Nanobody substitutions against a bacterial DUF2158 protein

The target is a bacterial DUF2158 domain-containing protein, possibly a single domain of it.

Target sequence: MANYKVGSVVRLRSGGPDMTIKSIIGKEKKMPFTLIDAAWKDKGLNDGDPICVWFEGNTSKEDGFSLDLLDLIK

Starting nanobody, numbered sequentially like the target: QVQLQESGGGLVQAGGSLRLSCAASGSTSGIVLTGWYRQAPGKLRELVAAITSSGIAEYADSVKGRFTISRDNAKNTVYLQMNSLKAEDTAVYYCNALQWAGARDYEYWGQGTQVTVSS

This is the structural model for those sequences.
């Protein structure tokens, strides 16, 4: 498994902007993080998948991605 | 926009029960987590219980076994059943909801409902 951590820069394998990992699903074991993680899992993500942030122009964006879709940039 | 309205607070004797309701109205699609926080005078606000849209619930250690959070999707309402109440449960109880709307998260708070447990 690639060594993804908070602060790592990733990109979708299909292209697009560089994104920064803000958090990793399942890493925090205390409420409310466990429930926030559960909400992401309801969307189809799994433990170990990152929540990423990036900019489109001046607008910040956030979403979760399966690790299978990402390349580690740095 | 989402509005949250709490109800069900009041004065109750120790050992008694109350049921709090948090009714959500407005554009409620995308609410993923709803919970109850409480704040006693001179204390920090603390998370009491929360429930996901799929029904997964978690509780603060201080209320486990006494409080139950539940939801009624048809009414867009989340309930907190509070049993075996103690003086330490006296606080203003606030409903909170997290909504995911596309690329943005929104957080909403109710105005609060007072719960007072007399000995």

All structures and outcomes here come from computation, and no affinity has been measured.

Problem: The starting nanobody is the first template, or best design so far. It cannot be placed reliably on the target, so its contacts are unknown. What do Thr28Ile and Leu33Ile do together in CDR1?

Solution: Predicted affinity is essentially unchanged. The binding mode remains uncertain, and the template stays.

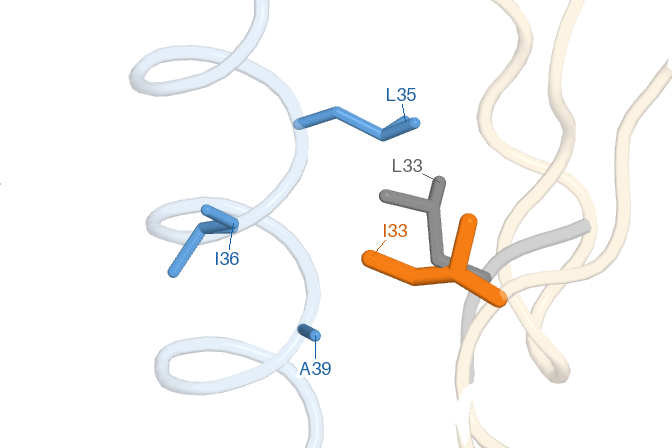
Leu33Ile with target Leu35, Ile36 and Ala39; close-ups show the old side chain gray, the new one orange and target residues blue. Throughout, dashed lines are the polar contacts of just the one model drawn; the text follows the consensus of the predictions, so the two can differ.

Problem: Thr52 in CDR2 has no established partner. What follows when Thr52Ser removes its methyl group?

Solution: Predicted affinity decreases. Neither design docks convincingly, so contacts cannot explain the loss.

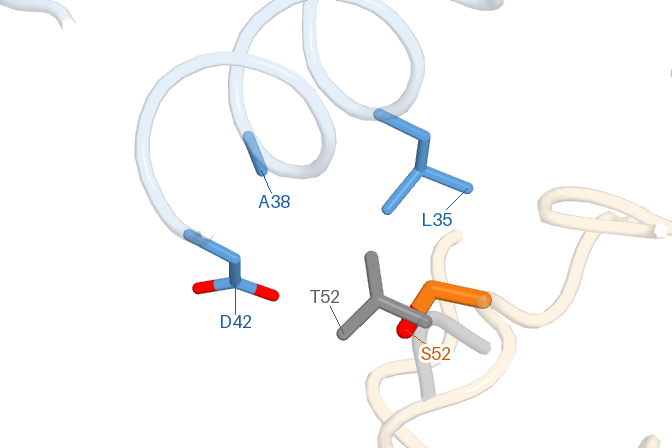
Thr52Ser with target Leu35, Ala38 and Asp42.

Problem: Leu33Asp puts a charge in place of a CDR1 hydrocarbon whose contacts are unknown. How does the candidate fare?

Solution: The substitution is predicted to be harmful. The position may prefer a nonpolar residue, though no dependable complex confirms this.

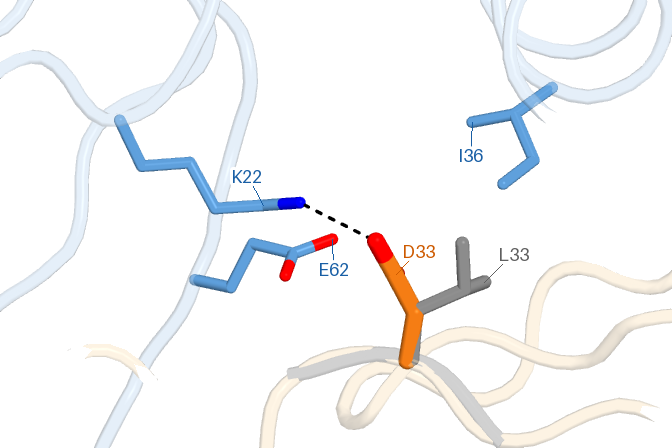
Leu33Asp with target Lys22, Ile36 and Glu62, the old binder overlaid on the new pose.

Problem: Glu58 in CDR2 also lacks known contacts. What is the effect of the shorter, neutral Glu58Thr?

Solution: It is expected to hurt. The pose is still unresolved, leaving the cause open.

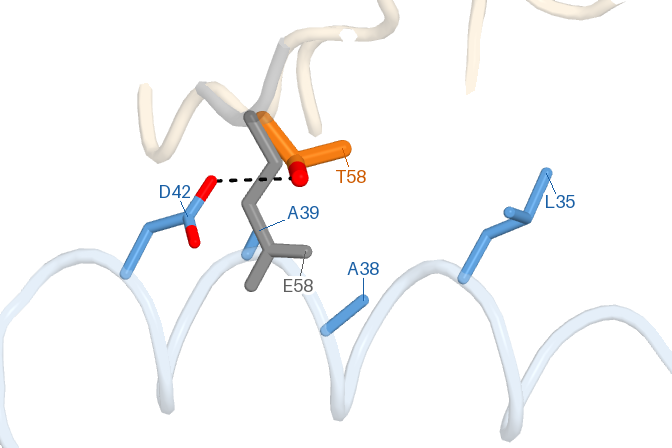
Glu58Thr with target Leu35, Ala38, Ala39 and Asp42, the old binder overlaid on the new pose.

Problem: Ala50Val enlarges a small CDR2 residue with no assigned partner. Does the bulk matter?

Solution: Predicted affinity decreases. Room may be limited here, but the placement is too uncertain to tell.

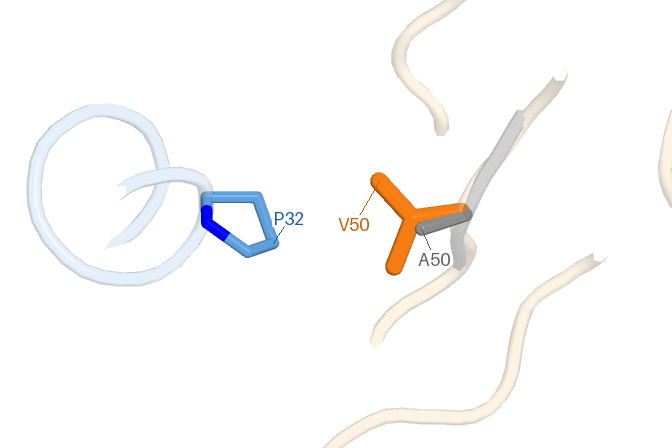
Ala50Val with target Pro32, the old binder overlaid on the new pose.

Problem: What about Ala50Asp, which adds a charge at the same position?

Solution: This too is expected to hurt, again without a reliable pose. Both replacements are larger than alanine, suggesting that size matters. The starting design remains the template.

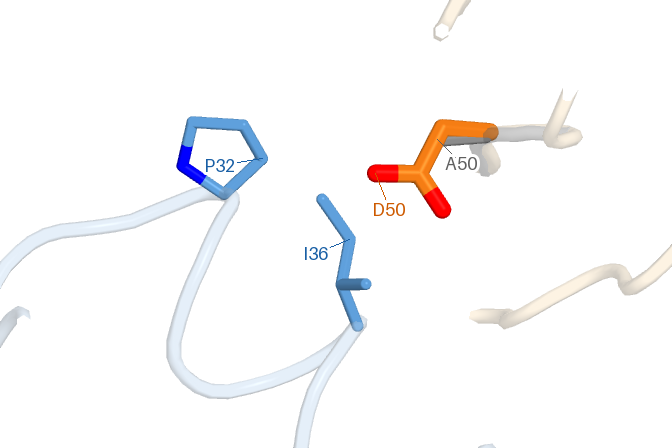
Ala50Asp with target Pro32 and Ile36, the old binder overlaid on the new pose.

Problem: Ala103 in CDR3 has no known contact. What happens when Ala103Gly removes its side chain?

Solution: Predicted affinity increases greatly, and this candidate becomes the template. A credible complex appears, with a hydrogen bond between the backbones of Gly103 and target Glu62, a strand residue. Pairing with that strand probably anchors the loop. Such a bond needs no particular side chain, so it does not explain why alanine fares less well.

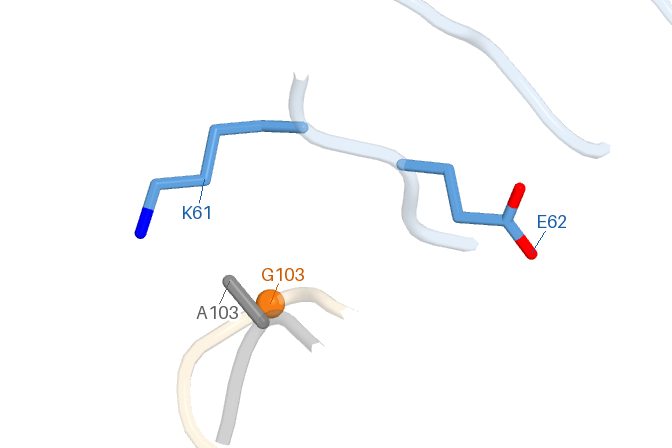
Ala103Gly with target Lys61 and Glu62.

Problem: In this template, Glu58 lies against target Met31 and Leu35 and hydrogen-bonds to target Thr34. What does the nonpolar Glu58Leu do?

Solution: It is predicted to be very harmful, and the binding mode becomes uncertain. Leucine offers hydrophobic surface but cannot make the bond to Thr34, a likely part of the cost.

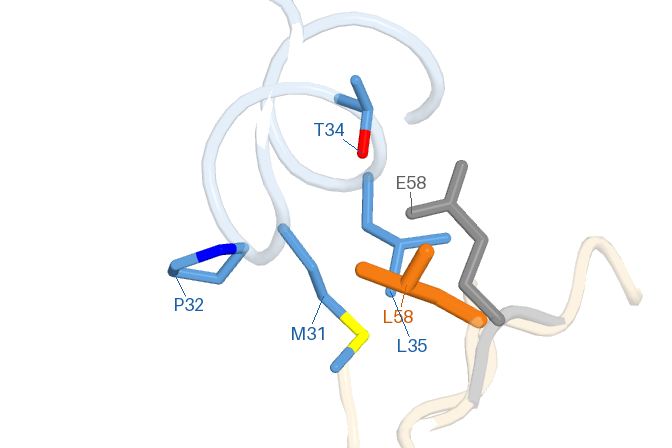
Glu58Leu with target Met31, Pro32, Thr34 and Leu35, overlaid on the template's pose.

Problem: Tyr59 in CDR2 grazes target Met31, while Gly103 pairs with the backbone of target Glu62. How do Tyr59Phe and Gly103Ile fare together?

Solution: Predicted affinity decreases sharply, and no trustworthy pose remains. The lost hydroxyl or the branched isoleucine could be responsible, and this candidate cannot separate them.

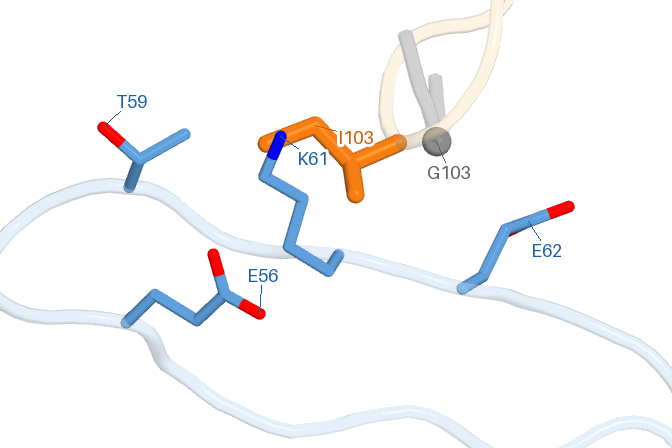
Gly103Ile with target Glu56, Thr59, Lys61 and Glu62, overlaid on the template's pose.

Problem: Ser54 in CDR2 hydrogen-bonds to Asp42 in a target helix. Ser54Thr keeps the hydroxyl and adds a methyl group. What results?

Solution: On this template it is expected to hurt badly, and the docking turns unreliable. Threonine could in principle make the same bond, so the contacts leave the loss unexplained.

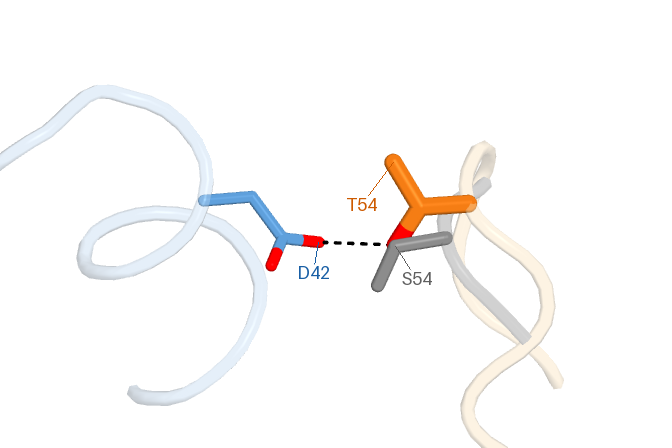
Ser54Thr with target Asp42.

Problem: Glu58Ser places a short polar residue where glutamate reaches target Met31, Thr34 and Leu35. How does it compare?

Solution: Predicted affinity falls steeply, and the pose is no longer clear. Serine is probably too short to supply both the packing and the hydrogen bond.

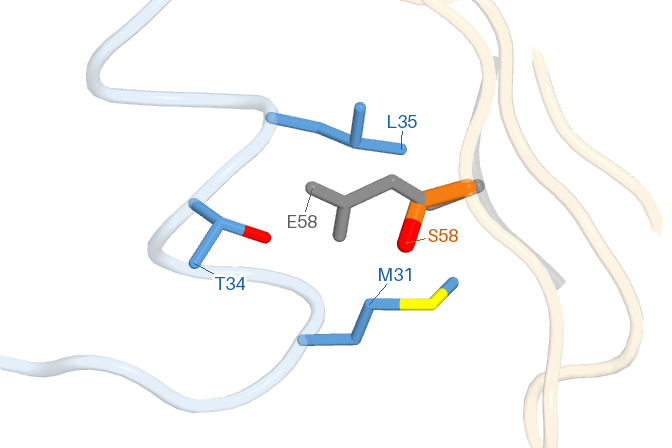
Glu58Ser with target Met31, Thr34 and Leu35.

Problem: Glu58Gln removes the charge beside those three target residues, and Arg104Tyr replaces a CDR3 arginine resting on target Thr59. What does the pair do?

Solution: It is predicted to be strongly harmful. Yet Gln58 retains glutamate's contacts, and Tyr104 touches target Thr59 and Lys61. Elsewhere, binder Thr52 loses contact with target Leu35. That shift or either missing charge might matter, but neither substitution can be singled out.

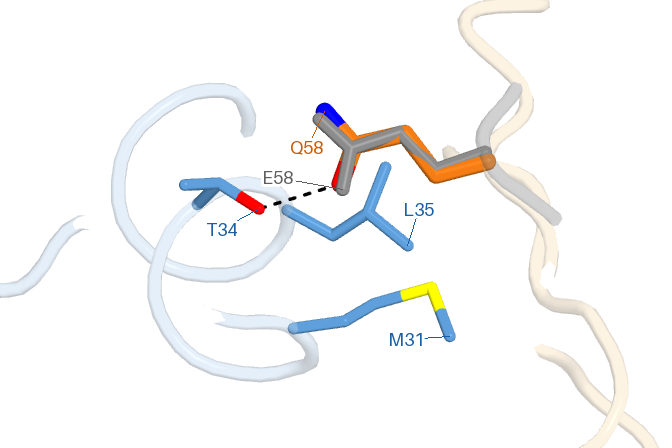
Glu58Gln with target Met31, Thr34 and Leu35.

Problem: Ile56 in CDR2 only brushes target Leu35, Ala38 and Asp42, and Gly103 has its backbone bond to target Glu62. What comes of Ile56Leu with Gly103Gln?

Solution: Predicted affinity increases markedly, and both substitutions enter the template. Leu56 settles against target Leu35. Gln103 keeps the backbone bond, lies against target Trp54 and hydrogen-bonds to target Asp63. Better hydrophobic fit at the helix and an amide suited to an acidic partner may both contribute, in unknown shares.

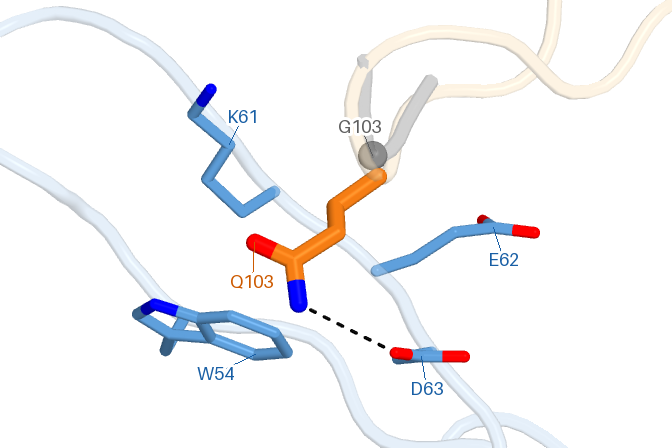
Gly103Gln with target Trp54, Lys61, Glu62 and Asp63.

Problem: Asp105 in CDR3 touches target Glu62, bringing two negative charges together. What is the effect of Asp105Thr?

Solution: The substitution is predicted to be helpful and is carried forward. Thr105 hydrogen-bonds to Glu62, so a repulsion has probably given way to a favorable polar contact.

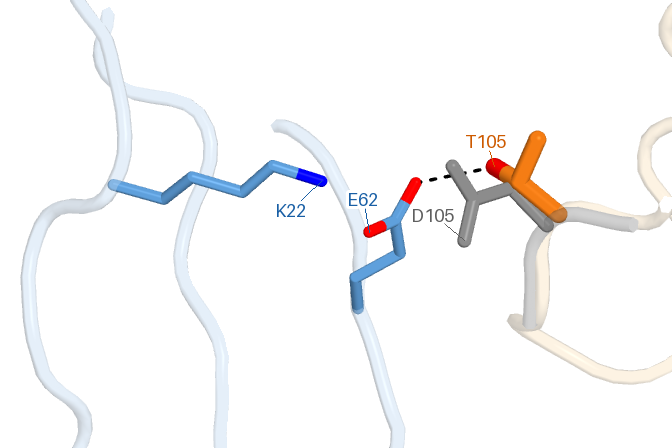
Asp105Thr with target Lys22 and Glu62.

Problem: Ala50 lightly contacts target Met31 and Leu35, and Leu56 sits against that same leucine. What happens when Ala50Val and Leu56Trp enlarge both?

Solution: Predicted affinity decreases drastically, and the complex is no longer well defined. Crowding around Leu35 is plausible. Ala50Val was unfavorable alone on the starting design, so tryptophan's own effect is unclear.

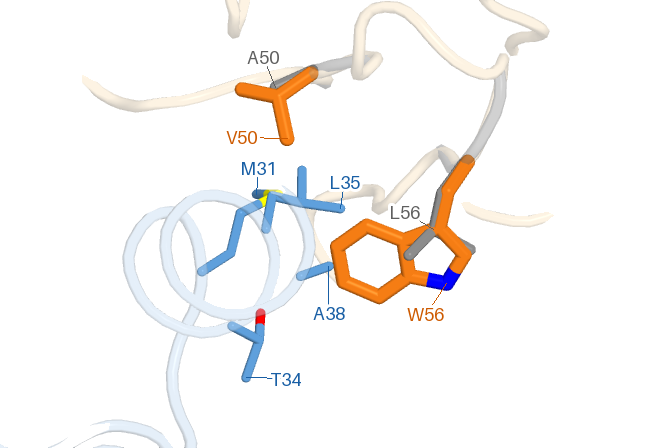
Leu56Trp and Ala50Val with target Met31, Thr34, Leu35 and Ala38, overlaid on the template's pose.

Problem: Glu58 still contacts target Met31, Thr34 and Leu35. Arg104 rests on target Thr59 and now hydrogen-bonds to the backbone of target Ser60. How do Glu58Val and Arg104Asn fare?

Solution: Together they are expected to hurt severely, and the pose becomes doubtful. Valine cannot bond to Thr34 through its side chain, and asparagine lacks arginine's reach. Either might account for the result.

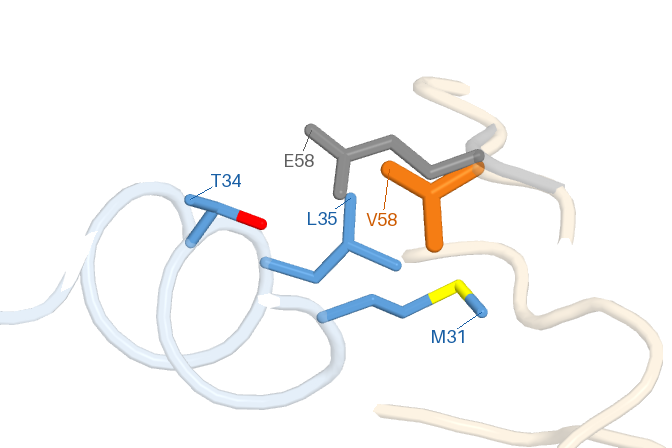
Glu58Val with target Met31, Thr34 and Leu35, overlaid on the template's pose.

Problem: Ser54 still bonds to target Asp42. What does Ser54Thr do on the present template?

Solution: This time it is predicted to be harmless, with no clear gain, and the template keeps serine. Thr54 preserves the bond to Asp42. The interface gained since the earlier attempt may make the methyl group easier to tolerate.

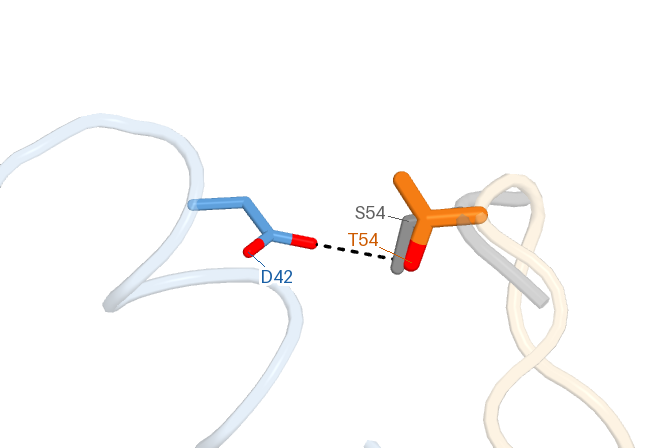
Ser54Thr with target Asp42.

Problem: Gln103 touches target Trp54 and Lys61 and bonds to target Asp63 and the Glu62 backbone. What changes with Gln103His?

Solution: Predicted affinity holds about level, and glutamine stays. Histidine keeps all these interactions and also lies against Asp63. Its polar ring can apparently do the amide's job.

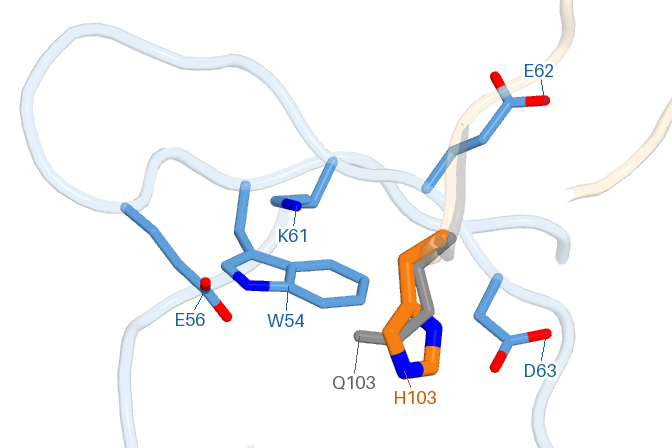
Gln103His with target Trp54, Glu56, Lys61, Glu62 and Asp63.

Problem: Leu33 contacts target Leu35, and Leu98 in CDR3 contacts target Ile36. What follows from Leu33Ile with Leu98Phe?

Solution: Predicted affinity decreases, so the template stands. Ile33 reaches both Leu35 and Ile36, but Phe98 has no lasting target contact. The ring may fit poorly beside the helix, although the pairing leaves that unproven.

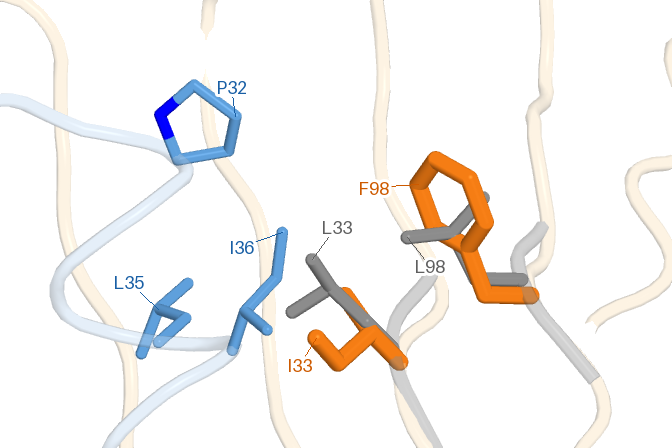
Leu33Ile and Leu98Phe with target Pro32, Leu35 and Ile36.

The best design carries Ile56Leu, Ala103Gln (by way of glycine) and Asp105Thr. Its predicted affinity is far above that of the start, and its modelled interface is confident.

Final sequence: QVQLQESGGGLVQAGGSLRLSCAASGSTSGIVLTGWYRQAPGKLRELVAAITSSGLAEYADSVKGRFTISRDNAKNTVYLQMNSLKAEDTAVYYCNALQWAGQRTYEYWGQGTQVTVSS

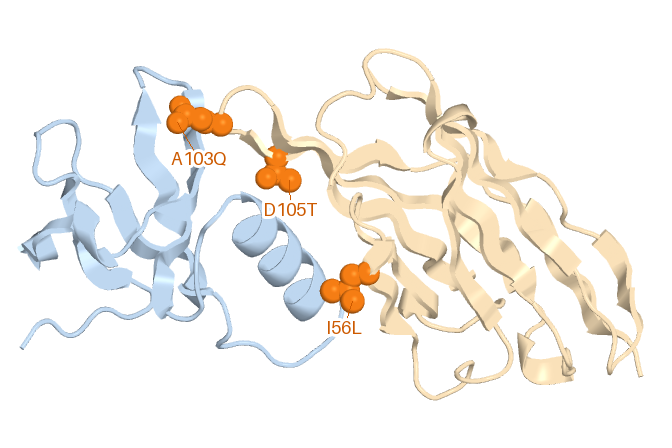
The final complex, with the target pale blue, the binder pale orange and side chains differing from the start as orange spheres.

On the target's helical surface, the predictions favor close nonpolar packing. Binder Leu33, Thr52 and Leu56 surround target Leu35, and Leu98 meets target Ile36. Binder Trp100 covers target Ala39, Trp40 and Lys43, and framework Leu47 meets target Met31 and Pro32, though neither was varied. Alongside, the binder is best served by glutamate at 58, long enough to pack while bonding to target Thr34, and a hydroxyl at 54 for target Asp42, with serine the safer choice.

Along the target's strand, the predictions favor polar contacts from CDR3. The backbones of Gly102 and Gln103 bond to target Lys61 and Glu62. Glutamine or histidine at 103 reaches target Trp54 and Asp63, Arg104 engages target Thr59 and Ser60, and neutral Thr105 bonds to Glu62. They argue against a negative charge facing Glu62, enlarging Ala50, shortening Thr52, aspartate at 33 and short or nonpolar residues at 58. Aromatic replacements at 56, 98 and 104 also warrant caution, though each was tried only alongside another substitution.